# Mutating a helical minibinder against a terminase small subunit

The target was the terminase small subunit from Melvirus.

Target sequence: MQHINYEEWDCKQQRVTLKVGKGLDATQALFYEFPSPHKETATYTLKNQDVEYKGTQRISAYLVYMHSVDEYDAAIKLVGSMKHWRKLCSLSWFMEGVPEYSFEGLEQWREDMRLRDESLAKRQLMEAAHGGNVNAQKLLFGTPTKKVKEEKPVKKDTSAIDSIVQSISRARN

Starting binder, a 64-residue minibinder: MSERERERERERERRERLGLGMAIDLTLIFLEDVQEDHGGELDEETKRYIEEEMEFLREIKARL

All structures and outcomes here were computed, so each verdict reflects a predicted interface rather than a measured affinity.

The starting design laid its first helix across the target. At one end, binder Arg15 and Leu18 met a target loop carrying Val98, Glu100 and Tyr101. In the middle, binder Met22, Leu26 and Ile29 covered a hydrophobic patch including target Phe31, Phe34, Leu88, Leu91 and Trp93. Farther along, binder Asp33, Glu36 and Asp37 formed salt bridges with a target helix bearing Lys83 and Lys87.

## E32A

Binder Glu32, in the first helix, only grazed target Lys87. Relative to the starting design, predicted binding stayed about the same. Alanine grazed the same lysine, suggesting that the carboxylate had contributed little. The starting design remained the running best.

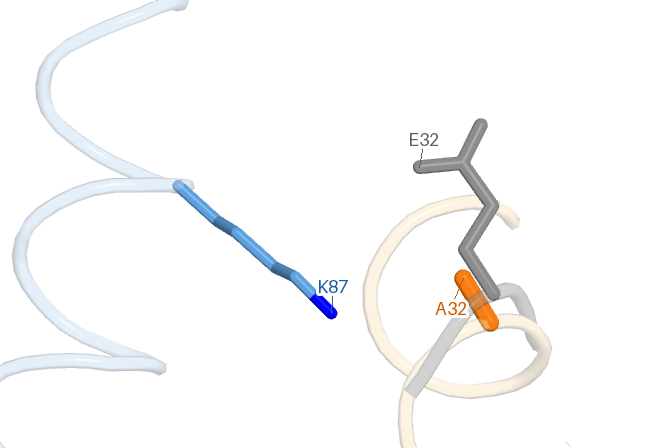
E32A beside target Lys87, with the old side chain gray, the new one orange and target residues blue, as in all the close-ups. Each close-up shows one of several predicted models, with close polar atoms joined by dashes; the text follows the consensus of the predictions, so the two can differ.

## G19V/L26F

Binder Gly19 made a backbone hydrogen bond to target Tyr101, while binder Leu26 nestled against target Phe31, Phe34 and Trp93. Modelled engagement of the target waned in this mutant, which was discarded. It could not be placed reliably, so its contacts are unknown. Both mutations added bulk at close contacts, making crowding plausible, but either could have been responsible.

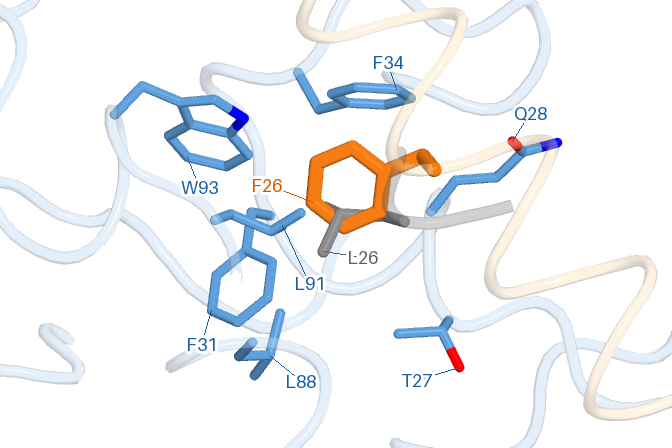
L26F among target Thr27, Gln28, Phe31, Phe34, Leu88, Leu91 and Trp93.

## E16V/L42M

Binder Glu16 brushed target Pro35 and Tyr101, and Leu42, in the binder's loop, had no consistent partner on the target. The predicted stability of the complex was essentially unchanged, and the pair was not kept. Val16 made no lasting contact, and Met42 just reached target Val20. Binder Leu20 and Leu31 picked up contacts with target Pro35 and Leu24, respectively, while binder Arg15 lost its hydrogen bond to the target's Glu100 backbone. These shifts may have been minor or may have offset one another.

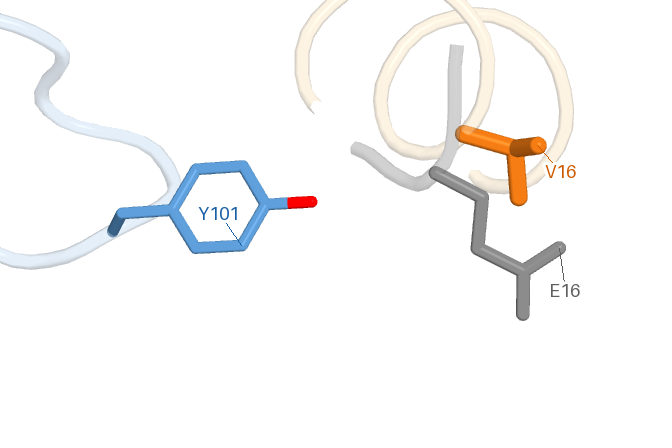
E16V near target Tyr101.

## D25F/E36Y

Binder Asp25 lay against target Leu91 and hydrogen-bonded to Trp93, and binder Glu36 formed salt bridges with target Lys83 and Lys87. The result was a large predicted loss in binding, and the mutant was dropped. No dependable binding arrangement emerged. Phenylalanine cannot accept a hydrogen bond as aspartate does, and tyrosine lacks the charge to pair with lysine. Either loss, or the added bulk, could explain the result.

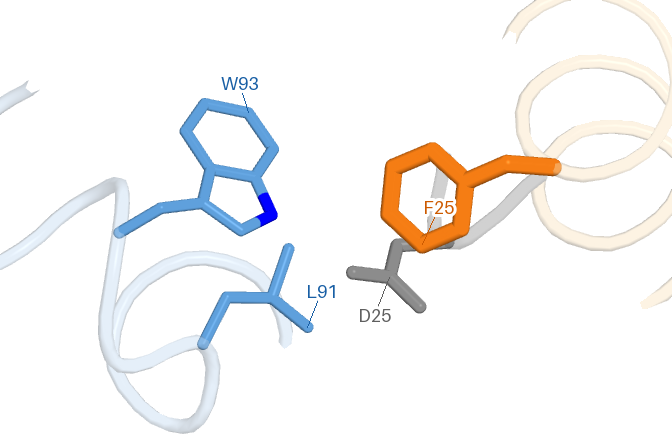
D25F with target Leu91 and Trp93, the mutant superimposed on the earlier design's pose.

## E16G

This mutation removed the side chain of binder Glu16, which had skimmed target Pro35 and Tyr101. It had no appreciable effect on predicted binding and was not retained. Gly16 had no regular contact with the target. Elsewhere, binder Phe30 gained contact with target Gln28, and binder Ala23 lost contact with target Phe34. Together with the valine mutant, this suggested that position 16 asked little of its side chain.

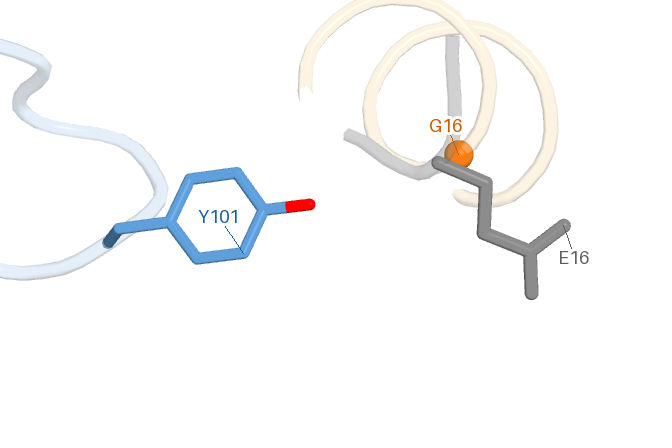
E16G near target Tyr101.

## D33Q

Binder Asp33 formed a salt bridge with target Lys87. With glutamine in its place, computed binding held roughly level, and the running best stood. Gln33 made only glancing contact with target Lys83, His84 and Lys87. The salt bridge was apparently dispensable, perhaps because an exposed ion pair gains little over the same charges surrounded by water.

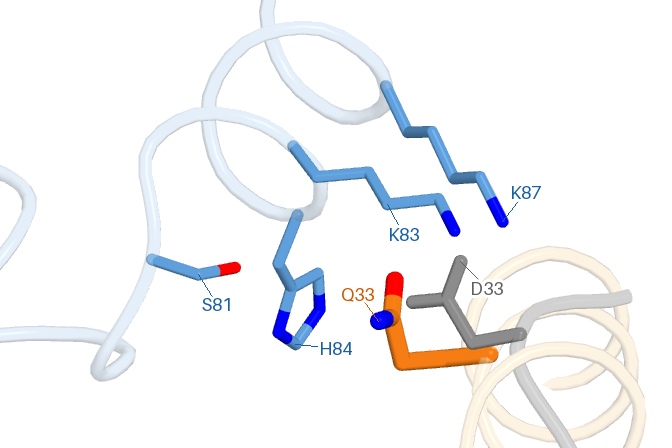
D33Q with target Ser81, Lys83, His84 and Lys87.

## D43E

Asp43, in the binder's loop, lightly touched target Lys22. The mutant was predicted to engage the target about as well as before and was set aside. Glu43 kept the charge but found no stable partner, consistent with a position on the fringe of the interface.

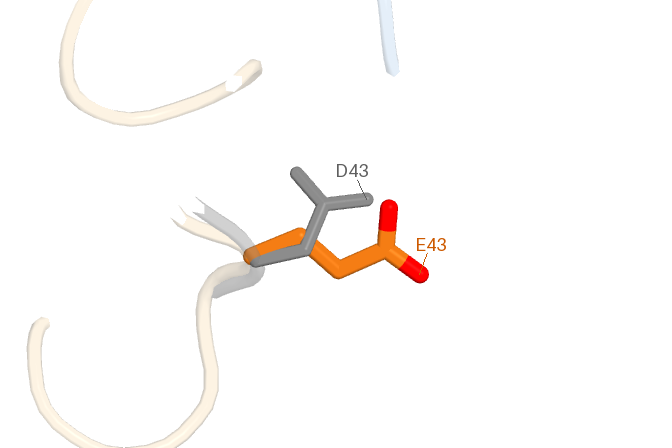
D43E, with the old binder superimposed on the new pose and no target residue near enough to draw.

## R15V

Binder Arg15 rested against target Glu100 and Tyr101. It hydrogen-bonded to the backbone of Glu100, and its own backbone bonded to Tyr101. Valine stabilized the predicted complex, and this mutant became the running best.

Val15 gave up the hydrogen bond to Glu100 but kept the packing against both residues and the backbone bond to Tyr101. Meanwhile, binder Arg14 formed a salt bridge with target Glu100. A compact side chain may have supplied the same packing with less flexibility to lose on binding, while leaving the glutamate available to the neighboring arginine.

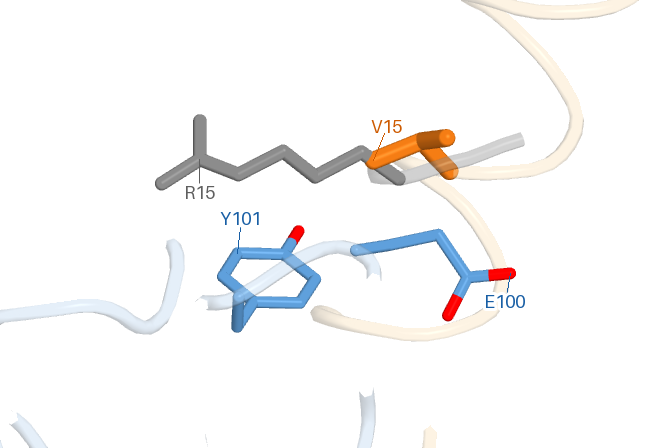
R15V with target Glu100 and Tyr101.

## L18Q

Binder Leu18 sat against target Val98 and Glu100. The glutamine mutant showed a loss in predicted binding relative to the running best and was rejected. Gln18 made only faint contact with those residues, and the salt bridge from binder Arg14 to Glu100 disappeared. A polar amide was probably a poor substitute for leucine's branched hydrocarbon against valine and the nonpolar stem of glutamate.

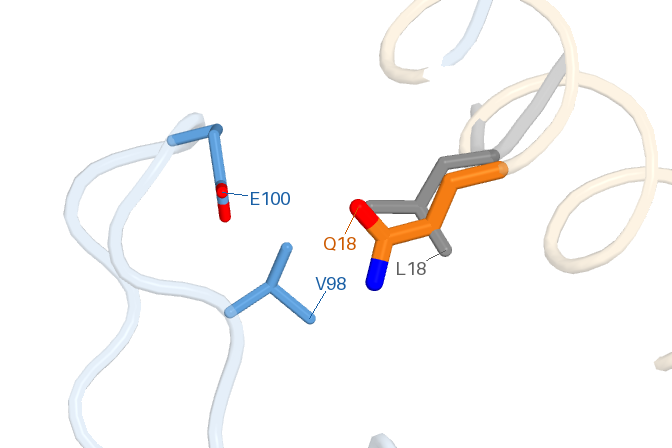
L18Q with target Val98 and Glu100.

## F30Y

In the running best, binder Phe30 leaned on target Thr27. Adding a hydroxyl made little difference to predicted binding, so phenylalanine stayed. Tyr30 hydrogen-bonded to the backbone of target Asp25 and lay along target Asp25, Ala26 and Thr27. Binder Ile29 also reached target His84, and binder Asp33 hydrogen-bonded to it. Extra contacts need not bring a gain, and here the new hydrogen bonds may simply have replaced bonds to water.

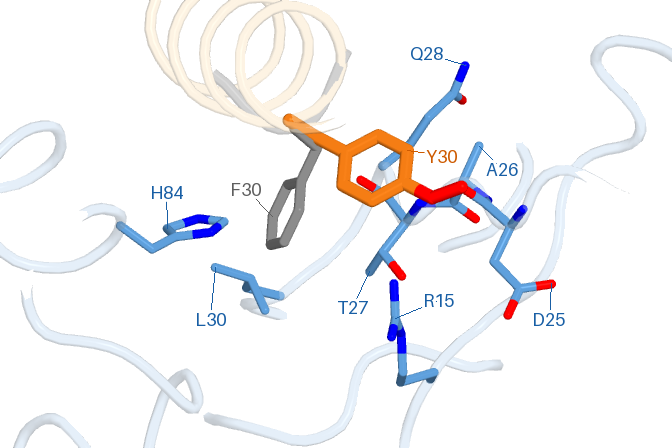
F30Y with target Arg15, Asp25, Ala26, Thr27, Gln28, Leu30 and His84.

## T27D

Binder Thr27, in the first helix, had no persistent contact with the target. Relative to the running best, predicted binding improved, and T27D was carried forward alongside R15V.

Asp27 settled against the target's own Thr27. Binder Leu26 gained contact with target Leu30, while binder Ile29 touched target His84 and binder Asp33 hydrogen-bonded to it. The helix may have seated more snugly, although the His84 contacts had also appeared with F30Y without benefit. Asp27 formed no salt bridge or hydrogen bond with the target, so the contacts do not explain why an acid suited this spot.

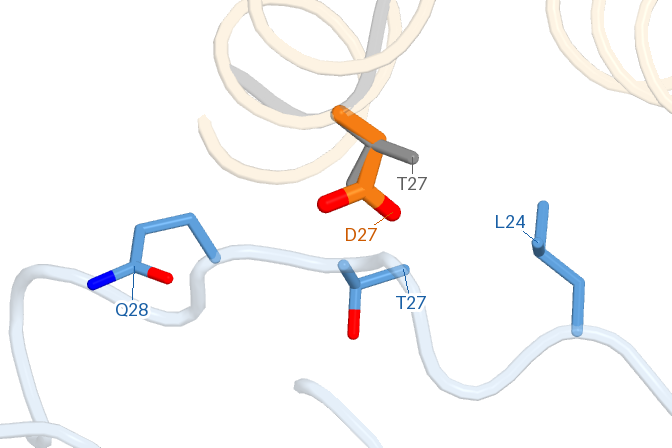
Binder T27D with target Leu24, Thr27 and Gln28.

## F30H

Binder Phe30 now lay along target Ala26, Thr27 and Gln28. Modelled engagement was much the same with histidine, which was not adopted. His30 rested against target Leu18 instead. Since phenylalanine, tyrosine and histidine fared alike, this site seemed to accommodate rings of differing polarity.

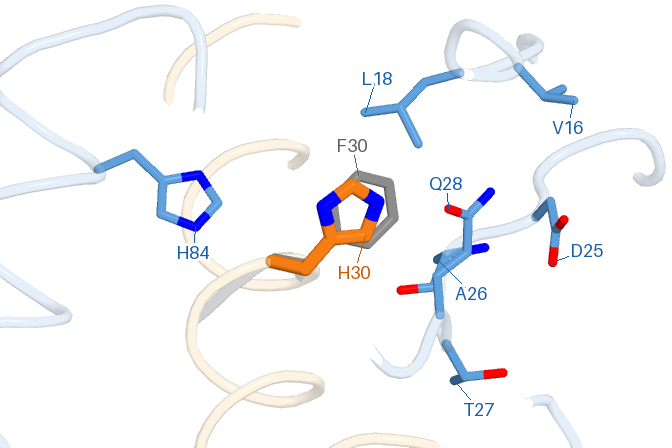
F30H with target Val16, Leu18, Asp25, Ala26, Thr27, Gln28 and His84.

## D33E

By this point, binder Asp33 hydrogen-bonded to target His84 and lay against Lys87, with which it formed a salt bridge. Lengthening it left the predicted complex about as stable, and the running best was unchanged. Glu33 paired with target Lys83 and Lys87, touched His84 and hydrogen-bonded to its backbone. Removing the charge had cost little, and extending its reach gained little, so ion pairing here probably counted for little overall.

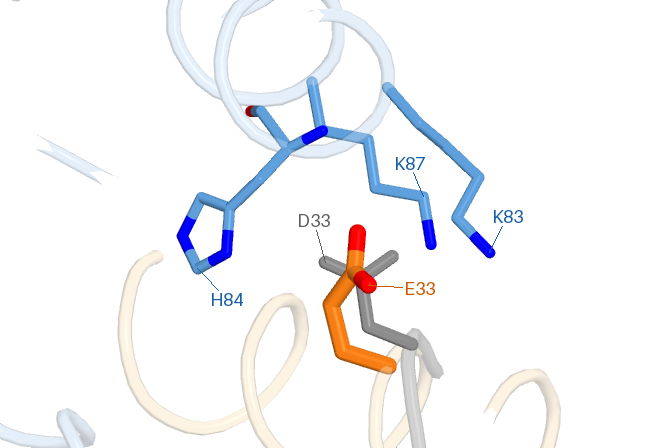
D33E with target Lys83, His84 and Lys87.

## L18F

Binder Leu18, still against target Val98 and Glu100, was replaced by an aromatic residue. Predicted binding fell far below that of the running best, and leucine was kept. Phe18 retained contact with Val98 but no longer packed against Glu100. That change alone hardly accounts for so large a drop, but a broad, rigid ring may have fitted the loop poorly. Read with L18Q, the result suggested a need for leucine's shape as well as its hydrophobicity.

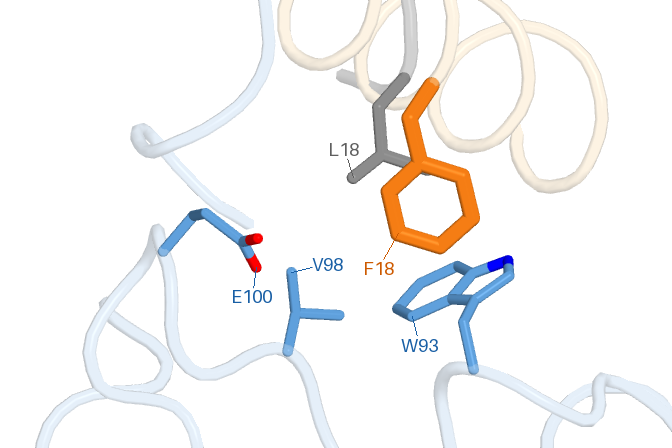
L18F with target Trp93, Val98 and Glu100.

## Y49S

Tyr49, in the binder's second helix, made marginal contact with target Gly23 and Leu24. Serine had almost no effect on predicted binding and was not carried forward. Ser49 just brushed target Lys22. Losing a whole ring so cheaply suggested that it had offered the interface little.

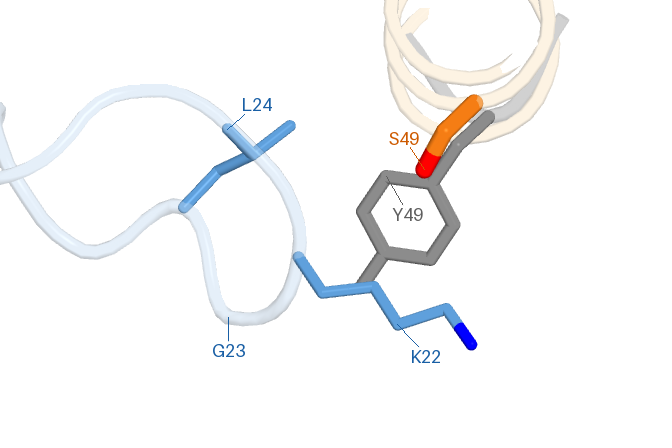
Y49S with target Lys22, Gly23 and Leu24.

## D33V/Q35R

Binder Asp33 had its hydrogen bond to target His84 and salt bridge to Lys87, whereas binder Gln35 had no sustained contact with the target. Predicted binding improved, and the double mutant became the running best.

Val33 packed against target His84 and Lys87, while binder Ile29 lost its contact with His84. Arg35, like the glutamine before it, found no lasting partner. Valine may have suited the histidine ring and the lysine's hydrocarbon stem, which would fit the earlier indifference to charge at position 33. However, arginine could have acted through the helix or the overall charge, and neither mutation was tested alone.

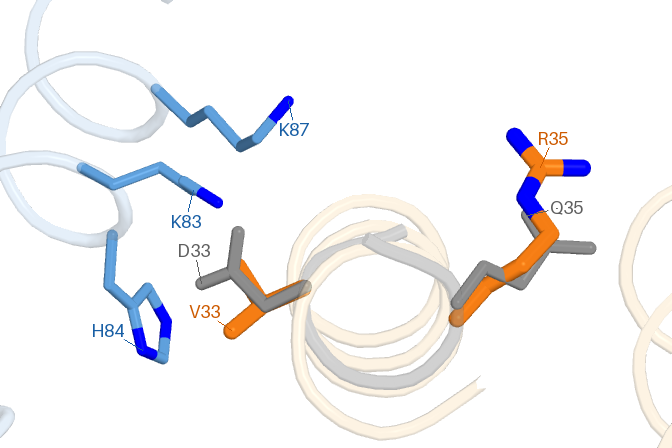
D33V/Q35R with target Lys83, His84 and Lys87.

## The final design and what this target wants

The best design overall carried R15V/T27D/D33V/Q35R. Its predicted binding was far better than that of the starting design, and its interface was modelled with confidence.

Final sequence: MSERERERERERERVERLGLGMAIDLDLIFLEVVREDHGGELDEETKRYIEEEMEFLREIKARL

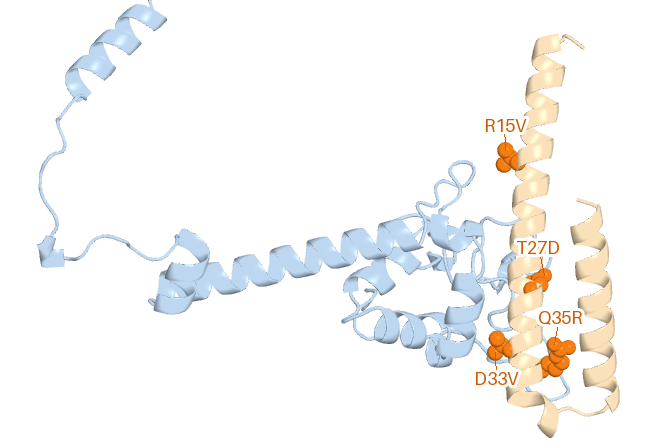
The whole final complex, with the target pale blue, the binder pale orange and side chains that differ from the start as orange spheres.

The predictions favored an interface carried by the binder's first helix. At the target's Val98–Tyr101 loop, they preferred compact valine at binder position 15 and leucine at 18, with binder Arg14 pairing with target Glu100. In the center, binder Met22, Leu26 and Ile29 supplied nonpolar packing across the patch around target Phe34, Leu91 and Trp93, and binder Asp25 hydrogen-bonded to Trp93. None of these central residues was mutated alone, so their importance rests mainly on the modelled contacts.

Farther along the binder, the predictions favored aspartate at 27 and valine at 33, the latter together with Arg35. Acidic binder residues Glu32, Glu36 and Asp37 complemented target Lys83 and Lys87, although Glu32 had been replaceable in the starting design. Binder position 30 accepted each ring tried, and positions 16, 42, 43 and 49 tolerated their mutations.

The predictions argued against glutamine or phenylalanine at binder position 18, and against the bulkier pairs G19V/L26F and D25F/E36Y. Overall, they favored well-fitting, modestly sized side chains at close contacts, while extra polar bonds at positions 30 and 33 brought no clear reward.